Researcher: What surface of the target does the binder cover?

Modeller: A helical stretch and neighbouring loops on a nucleotide-binding universal stress protein of the UspA family, from Hyphomicrobiales. All structures and binding outcomes here are computational estimates, and none has been measured.

Researcher: The target sequence is MSSRYPLGTIMIHLPTVDVIPRLMNVAVPIARDHSAHIVGLHLIPRIPPDVVDPLGGEWLSMQMERDNQLAEEVGAAFNRAAATETISNSWLQLDARDVNATQLACRTCRNADLVVTAQAAEELPSYYRPEDLVLGAGRPVLVVPTSGDYTDVGHTVLIAWNGSREAARAAFDALPLIQKGAKVYILCVEAGHNEPGKGLVPGDALARTLSRHGLDVENMTSRPDRTSVGGEILNRASDLGADLIVMGCYGHSRLRETVFGGATQSIIDQMTVPILMSH

The starting design, a 71-residue minibinder, is MYYIEFFKKFFSKWSEEQLEKQFINFLKKAIKYIDRLEKNDDYNFYDREVLDYLMEILEAMIPLIEEKKKK

Predicted structure:
């Protein structure tokens, strides 16, 4: 009601109990600002039969019992946390029996205006990847660092800009999260040679467009010296005191880098403030 | 704690011979999925999930194999 771009539904991806306080601390203030409904989402993964056949039916039974118990614990913890808030909320638990868990998560999150999820961490399952959700959901995903407290974001926002459609999607998807009176920086990072888009893509036109939304926008440029593009974005965000980074999420299919690495993965691994990503 | 601790508990009952045999089996499967992912586009979430699961199994088995070989 009080925002030009109200969010109606915020979906919070909850793989474990441990992430609930941190993700609720980010999501509840946003939901209050927008009078949004919060959905706590938990997915029970299905382990492919051809992987587990050597382990036998005993393994499958034990894993299903553990996964069901975890789902009950996460659901109970979410409901307790939500009960102390004055916002509309519901619990959604889904079993990935017909599709893999990532595909089900993506399909489900397409029904939300914003998705909130945690940074990948050692204590989370190794097949959990926030960037997969970004790539497949078709909705903006706010990735929250594993440590820290992020109850008041969107006052100093850094938009990483390279002229791509993904960066453009992220910039405009971020509008609902940008607070009244916020300072917005557009960081134009010089790309390497031999790439589409070559070198530096100017941010002036984007700055003008965002200024017409009433935002206080400053355009900046940066050339990575001895750092990656991701490292440069993080360093500039720290220098400016940004409390939110906005960037595109880019697909990659290289063998090892697709699973564990890449520029997007590097930023997620090293993040120090929430990052809104779109694809 | 998570799946690694669960796998370690499950595999702790296996003999050294069983562990080594199945480690090779799971390693061969992981290599197969690595090859499939190299040839596919970025959105093959199924194959990535399978590979991640296999990697967790392998990671859980390594310390158990090392413990049984220690003398």
């Amino acid at each position: 009601m009080s925002s030009r771009y109200p969010l109606g539904t915020i979906m919070i991806h909850l793989p474990t109990v441990d992430v609930i306080p941190r993700l609720m601390n980010v999501a509840v203030p946003i939901a209050r600002d927008h009078s949004a409904h919060i959905v706590g989402l938990h997915l029970i993964p299905r382990i492919p039969p051809d992987v587990v056949d050597p382990l036998g039916g005993e393994w499958l039974s034990m894993q299903m019992e553990r996964d069901n118990q975890l789902a009950e614990e996460v659901g109970a913890a979410f409901n307790r946390a939500a009960a102390t808030e004055t916002i509309s909320n519901s619990w959604l638990q889904l079993d990935a029996r017909d599709v893999n868990a990532t595909q089900l998560a993506c399909r489900t999150c397409r029904n939300a205006d914003l998705v909130v999820t945690a940074q990948a961490a050692e204590e989370l399952p190794s097949y959990y990847r926030p960037e997969d959700l970004v790539l497949g959901a078709g909705r903006p995903v706010l990735v929250v660092p594993t440590s820290g407290d992020y109850t008041d974001v969107g006052h100093t926002v850094l938009i990483a800009w390279n002229g791509s459609r993904e960066a453009a999607r992220a910039a405009f998807d971020a509008l609902p999260l940008i607070q009244k009176g916020a300072k917005v920086y557009i960081l134009c990072v010089e790309a390497g040679h031999n790439e589409p888009g070559k070198g530096l893509v100017p941010g002036d036109a984007l700055a003008r467009t965002l200024s017409r939304h009433g935002l206080d926008v400053e355009n900046m440029t940066s050339r990575p010296d001895r750092t990656s593009v991701g490292g440069e974005i993080l360093n500039r965000a720290s220098d400016l005191g940004a409390d939110l980074i906005v960037m595109g999420c880019y697909g990659h299919s290289r063998l090892r880098e697709t699973v564990f690495g890449g520029a997007t993965q590097s930023i997620i691994d090293q993040m120090t403030v929430p990052i809104l990503m779109s694809h | 704690m998570y799946y690694i601790e669960f796998f370690k508990k499950f595999f702790s009952k296996w003999s050294e011979e069983q562990l080594e045999k199945q480690f090779i089996n799971f390693l061969k499967k992981a290599i197969k999925y690595i090859d499939r992912l190299e040839k596919n586009d970025d959105y093959n979430f199924y194959d990535r999930e399978v590979l991640d699961y296999l990697m967790e199994i392998l990671e859980a088995m390594i310390p158990l194999i090392e413990e049984k070989k220690k003398k």

True or false: Y3V+Y43L strengthens predicted binding.

Modeller: False; it weakens, so the starting design remains the current lead. Binder Tyr3 lies against target Gln63, Pro125 and Tyr127 and hydrogen-bonds to Asp67, while binder Tyr43 meets target Leu135 and His279. The replacements lack rings and hydroxyls, which may matter, but the mutant's placement is uncertain.

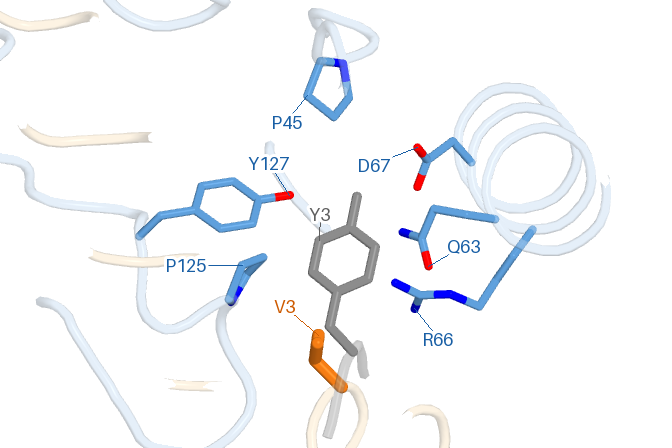
Y3V near target Gln63, Asp67 and Tyr127, with the old side chain gray, the new one orange and target residues blue. Dashes in these pictures mark polar contacts in a single prediction; the discussion ignores those that don't recur across predictions.

Researcher: Quick sanity check on M1A+N40E: gain, loss, or wash?

Modeller: A predicted wash, so neither swap is kept. Binder Met1 only grazes target Glu123, and binder Asn40 has no lasting contact. There is probably little to lose, though the mutant cannot be placed reliably.

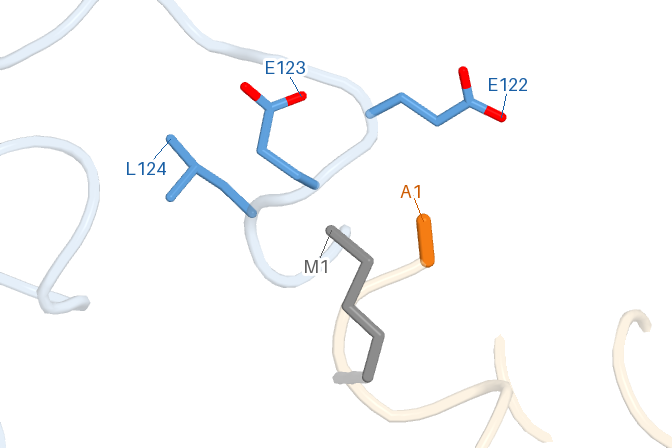
M1A laid onto the earlier pose, near target Glu122, Glu123 and Leu124.

Researcher: Does F6Y+L54T reduce binding?

Modeller: No, predicted binding holds, and the current lead stays. Binder Phe6 nestles among target Trp59, Met62, Gln63 and Arg66, and binder Leu54 touches target Val51. Tyrosine preserves the ring, which may help, but the new contacts are uncertain.

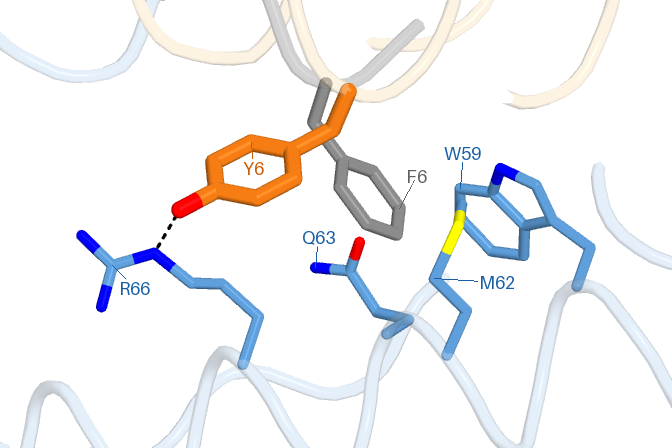
F6Y beside target Trp59, Met62, Gln63 and Arg66.

Researcher: True or false: F7L+F45Y strengthens binding.

Modeller: True, predicted binding improves, making this the current lead. Binder Leu7 retains the greasy contact with target Trp59. Binder Tyr45 keeps target Thr102 and Asp132 but leaves Gln103 and Gly136; its hydroxyl may suit that polar patch. Binder Tyr2 and Tyr3 also gain contact with target Arg66. Neither swap can be credited alone.

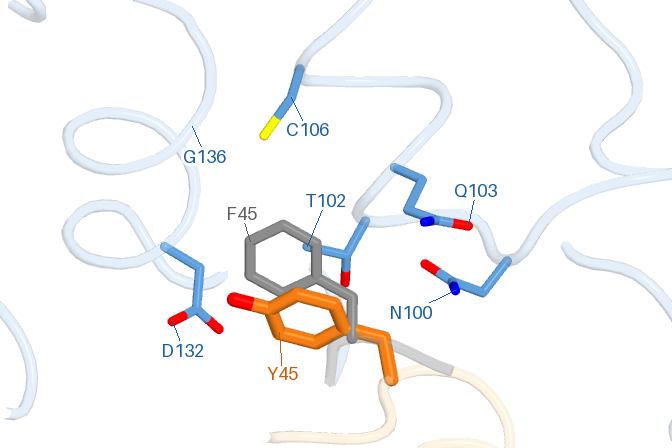
F45Y near target Thr102, Gln103 and Asp132.

Researcher: Y53F: gain, loss, or wash?

Modeller: A predicted loss, so it is dropped. Binder Tyr53, in the third helix, rests against target Pro48 and Val51 and hydrogen-bonds to Trp59 and Gln63. The mutant's pose is unreliable, but only the hydroxyl is removed, suggesting those bonds matter.

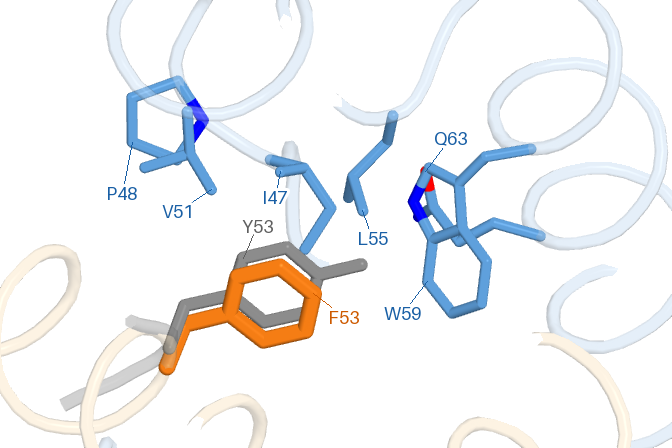
Y53F among target Pro48, Val51, Trp59 and Gln63.

Researcher: Does D52K reduce binding?

Modeller: Yes, in the prediction, so binder Asp52 stays. It hydrogen-bonds to target Ser126, in a loop that also carries Arg129. A long, positive lysine plausibly suits that spot poorly, although no dependable pose shows how.

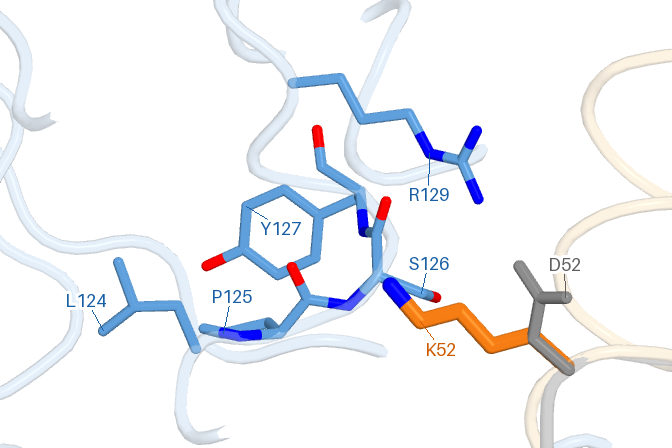
D52K laid onto the earlier pose, near target Ser126 and Arg129.

Researcher: True or false: Y2F strengthens binding.

Modeller: False; predicted binding weakens, and the swap is discarded. Binder Tyr2 lies against target Leu70, Leu124 and Pro125, with a backbone hydrogen bond to Arg66. Phenylalanine holds none of these steadily. The hydroxyl seems to matter, though the contacts don't explain why.

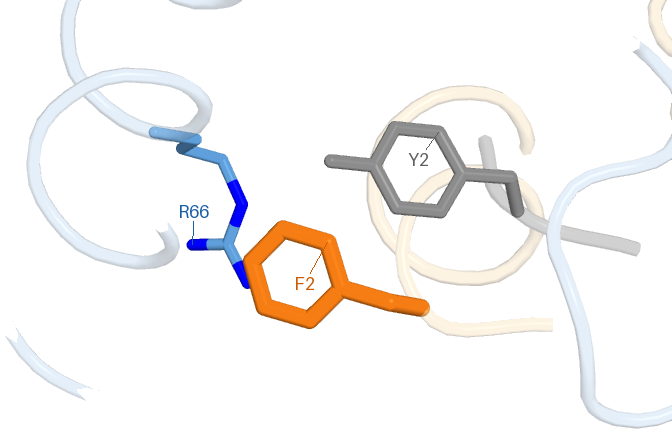
Y2F near target Arg66, with the old binder laid onto the new pose.

Researcher: Quick check on F6N+E49I: gain, loss, or wash?

Modeller: A modelled loss, leaving the current lead in place. Of binder Phe6's target partners, asparagine keeps only Arg66. Binder Glu49 hydrogen-bonds to the backbone of target Ala101 and Thr102, whereas isoleucine cannot and touches Tyr127 instead. Either change could be responsible.

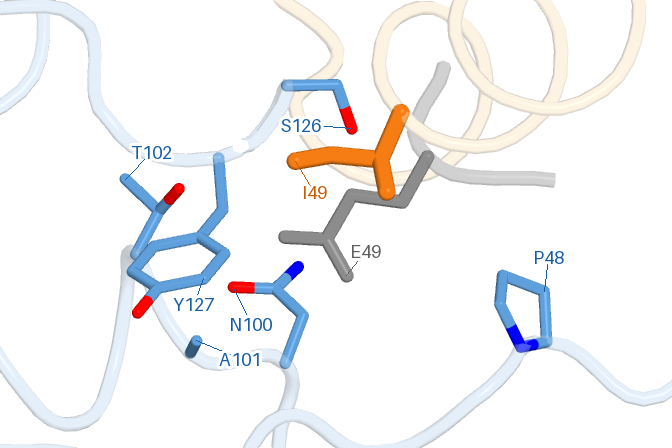
E49I near target Asn100, Ala101, Thr102 and Tyr127.

Researcher: Does F6N+F11W reduce binding?

Modeller: Yes, predicted binding falls, and neither is kept. Binder Phe6 again loses its ring, while binder Phe11, against target Leu55 and Trp59, grows bulkier. The pose is uncertain. Both F6N mutants fare worse, hinting that the ring matters, but neither isolates it.

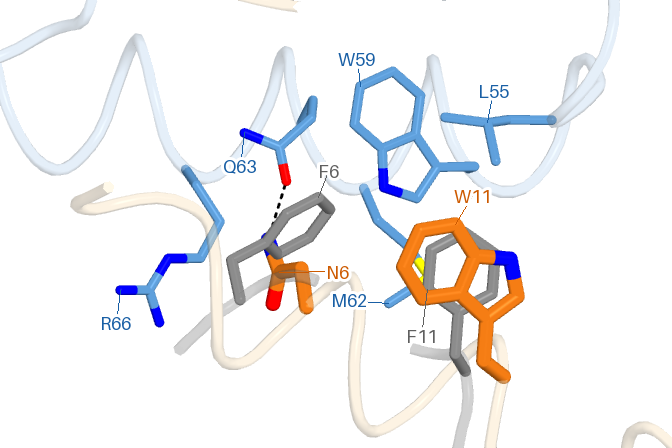
F6N+F11W beside target Leu55, Trp59, Met62 and Arg66.

Researcher: True or false: E49Q strengthens binding.

Modeller: False; it is predicted to weaken it, so binder Glu49 stays. Glutamine has a similar shape but no charge, and may accept hydrogen bonds from the backbone of target Ala101 and Thr102 less well. No trustworthy pose confirms that.

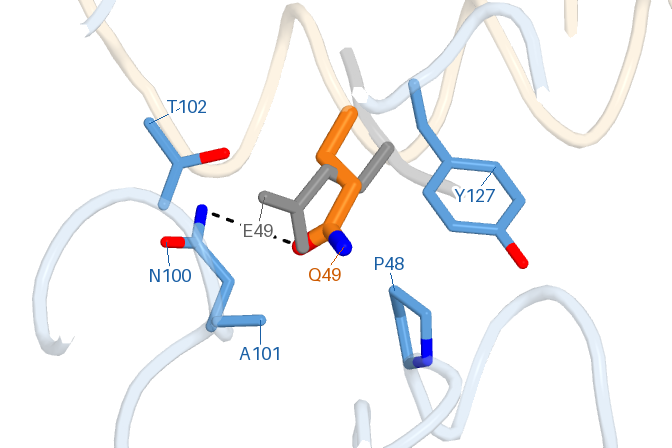
E49Q near target Asn100, Ala101 and Thr102.

Researcher: Y2R+Y53E: gain, loss, or wash?

Modeller: A computed loss, so both are dropped. Binder Arg2 merely brushes target Arg66, Glu122 and Glu123, giving up the tyrosine's nonpolar contacts. Binder Glu53 only skims target Trp59, without the old hydrogen bonds. Flexible, charged side chains seem poor substitutes for these rings.

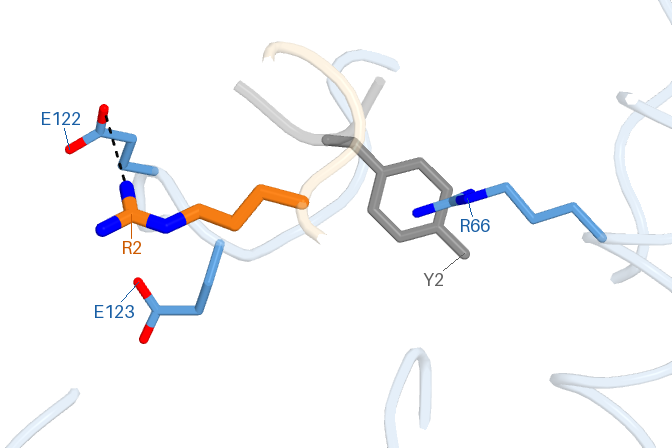
Y2R near target Arg66, Glu122 and Glu123, with the old binder laid onto the new pose.

Researcher: Does Y43D+E56D reduce binding?

Modeller: No, it increases predicted binding and becomes the current lead. Binder Tyr43 touches target His252, while Asp43 has no regular partner. Binder Glu56 has none in the outgoing lead, but the shorter Asp56 hydrogen-bonds to target Ser126, including its backbone. That may help, though the swaps come together and the pose also shifts.

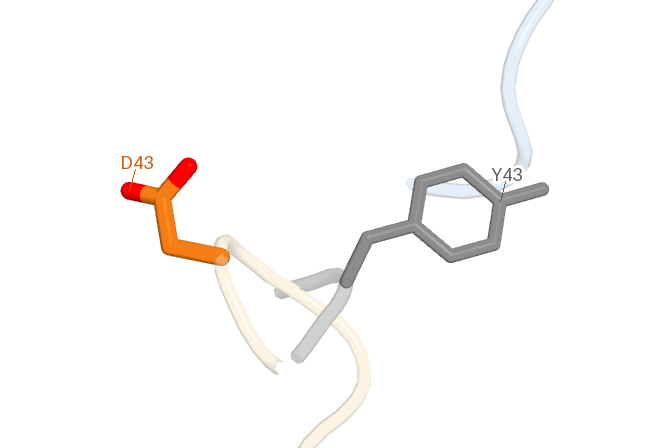
Y43D with the old binder laid onto the new pose and no target residue close enough to draw.

Researcher: True or false: Y45E+V50T strengthens binding.

Modeller: False; predicted binding drops, and the current lead stands. Binder Tyr45 covers target Asn100, Thr102 and Gln103, whereas Glu45 makes just a backbone hydrogen bond to Asn100. Binder Val50 touches target Pro48, Asp50 and Val51; threonine keeps only Pro48. The lost packing may outweigh new salt bridges from binder Lys29 and Lys32 to target Asp50.

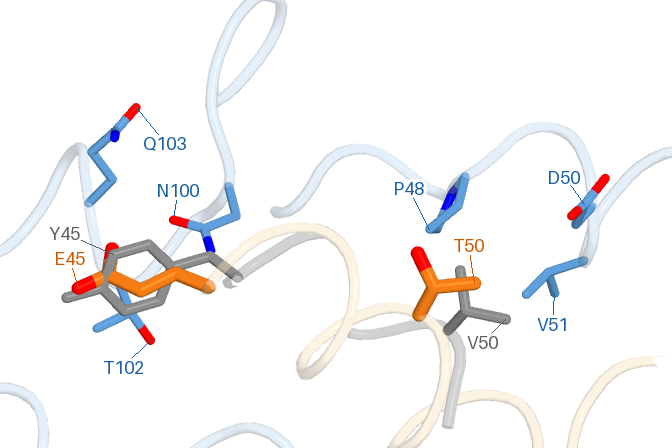
Y45E+V50T near target Pro48, Val51, Asn100 and Gln103.

Researcher: Quick check on I4Y: gain, loss, or wash?

Modeller: A large predicted gain, and the new current lead. Neither isoleucine nor tyrosine at this first-helix position steadily touches the target, so direct contacts don't explain it. Binder Tyr2 gains target Thr16 and regains its backbone bond to Arg66, so the swap may help seat the binder's N-terminus.

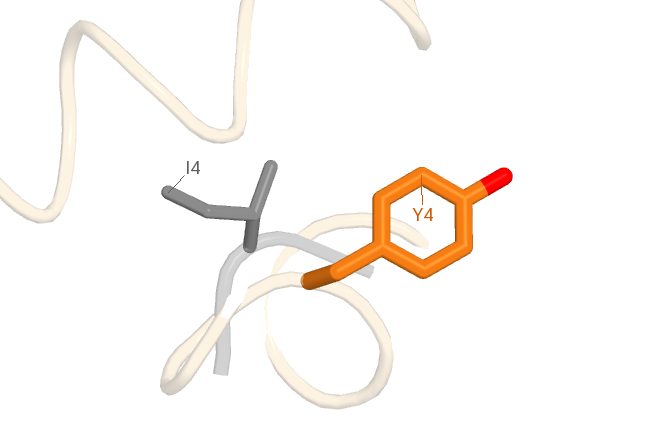
I4Y, with no target residue close enough to draw.

Researcher: Does I34D+Y53F reduce binding?

Modeller: Yes, predicted binding falls sharply, so neither is kept. Binder Tyr53 again loses the hydroxyl that bonds to target Trp59 and Gln63. Binder Ile34 has no stable target contact, but aspartate might unsettle the second helix. The mutant's placement is unresolved.

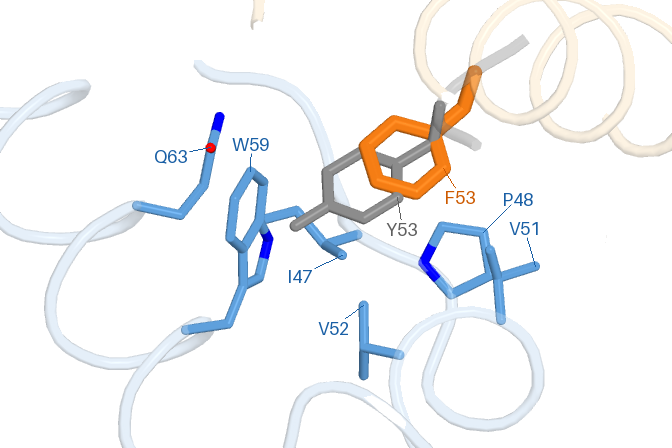
Y53F near target Pro48, Trp59 and Gln63.

Researcher: True or false: E49M+Y53F strengthens binding.

Modeller: False; predicted binding is far weaker, and both are discarded. Binder Glu49 now forms a salt bridge with target Arg46, which methionine cannot, and binder Tyr53 loses its hydroxyl. Both losses probably contribute, though the pose is doubtful.

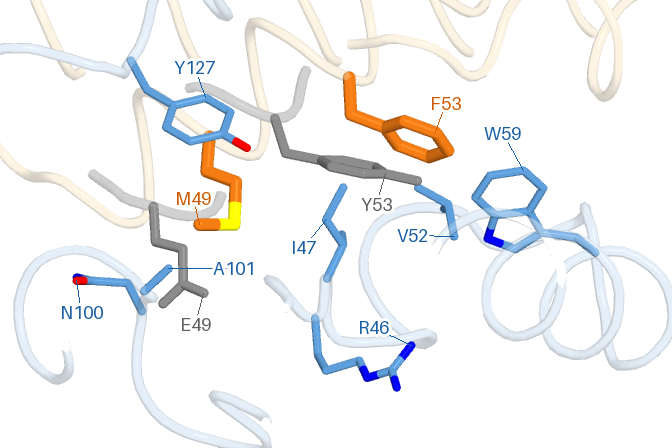
E49M+Y53F near target Arg46, Trp59 and Asn100.

Researcher: Y45E+V50S: gain, loss, or wash?

Modeller: A predicted wash, so the current lead is unchanged. Binder Tyr45 lies against target Asn100 and Gln103; glutamate hydrogen-bonds to both, perhaps compensating for the ring. Binder Ser50, like valine, touches target Pro48. The earlier Y45E mutant lacks the Gln103 bond, but it also differs in its partner swap and parent design.

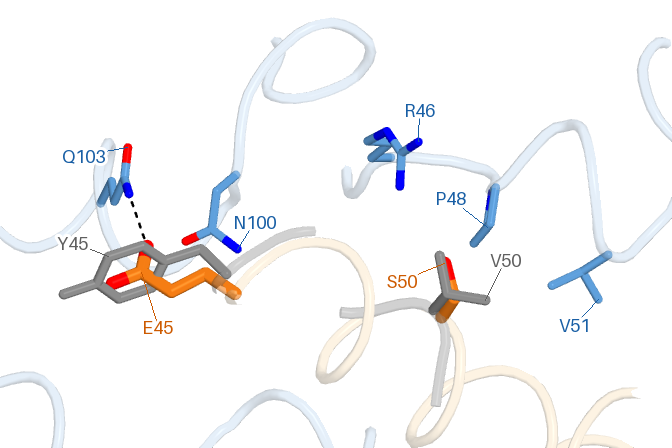
Y45E+V50S near target Pro48, Asn100 and Gln103.

Researcher: Which design comes out best?

Modeller: The one carrying I4Y+F7L+Y43D+F45Y+E56D, predicted to bind far better than the start, with a confidently modelled interface.

Its sequence is MYYYEFLKKFFSKWSEEQLEKQFINFLKKAIKYIDRLEKNDDDNYYDREVLDYLMDILEAMIPLIEEKKKK

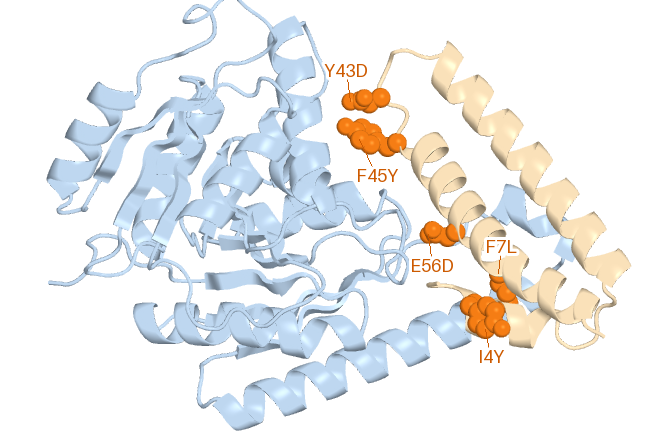
The final complex, with the target pale blue, the binder pale orange and side chains that differ from the start as orange spheres.

Researcher: What does this target want from a binder?

Modeller: The predictions favor nonpolar cover for target Leu55, Trp59 and Met62, supplied by binder Phe6, Leu7, Phe10, Phe11 and Phe26. They favor tyrosine at binder position 53, bonding to target Trp59 and Gln63, at position 2, beside target Arg66 and Leu70, and at position 4, apparently indirectly.

Acidic side chains suit the target's loops: binder Glu49 pairs with target Arg46, binder Asp52 with target Arg129, and binder Asp56 with target Ser126. Binder positions 45 and 50 look more tolerant, depending on context.

On the binder, the predictions argue against removing the hydroxyl of Tyr2 or Tyr53, neutralizing Glu49, putting lysine at position 52 and, less certainly, giving up the ring at position 6.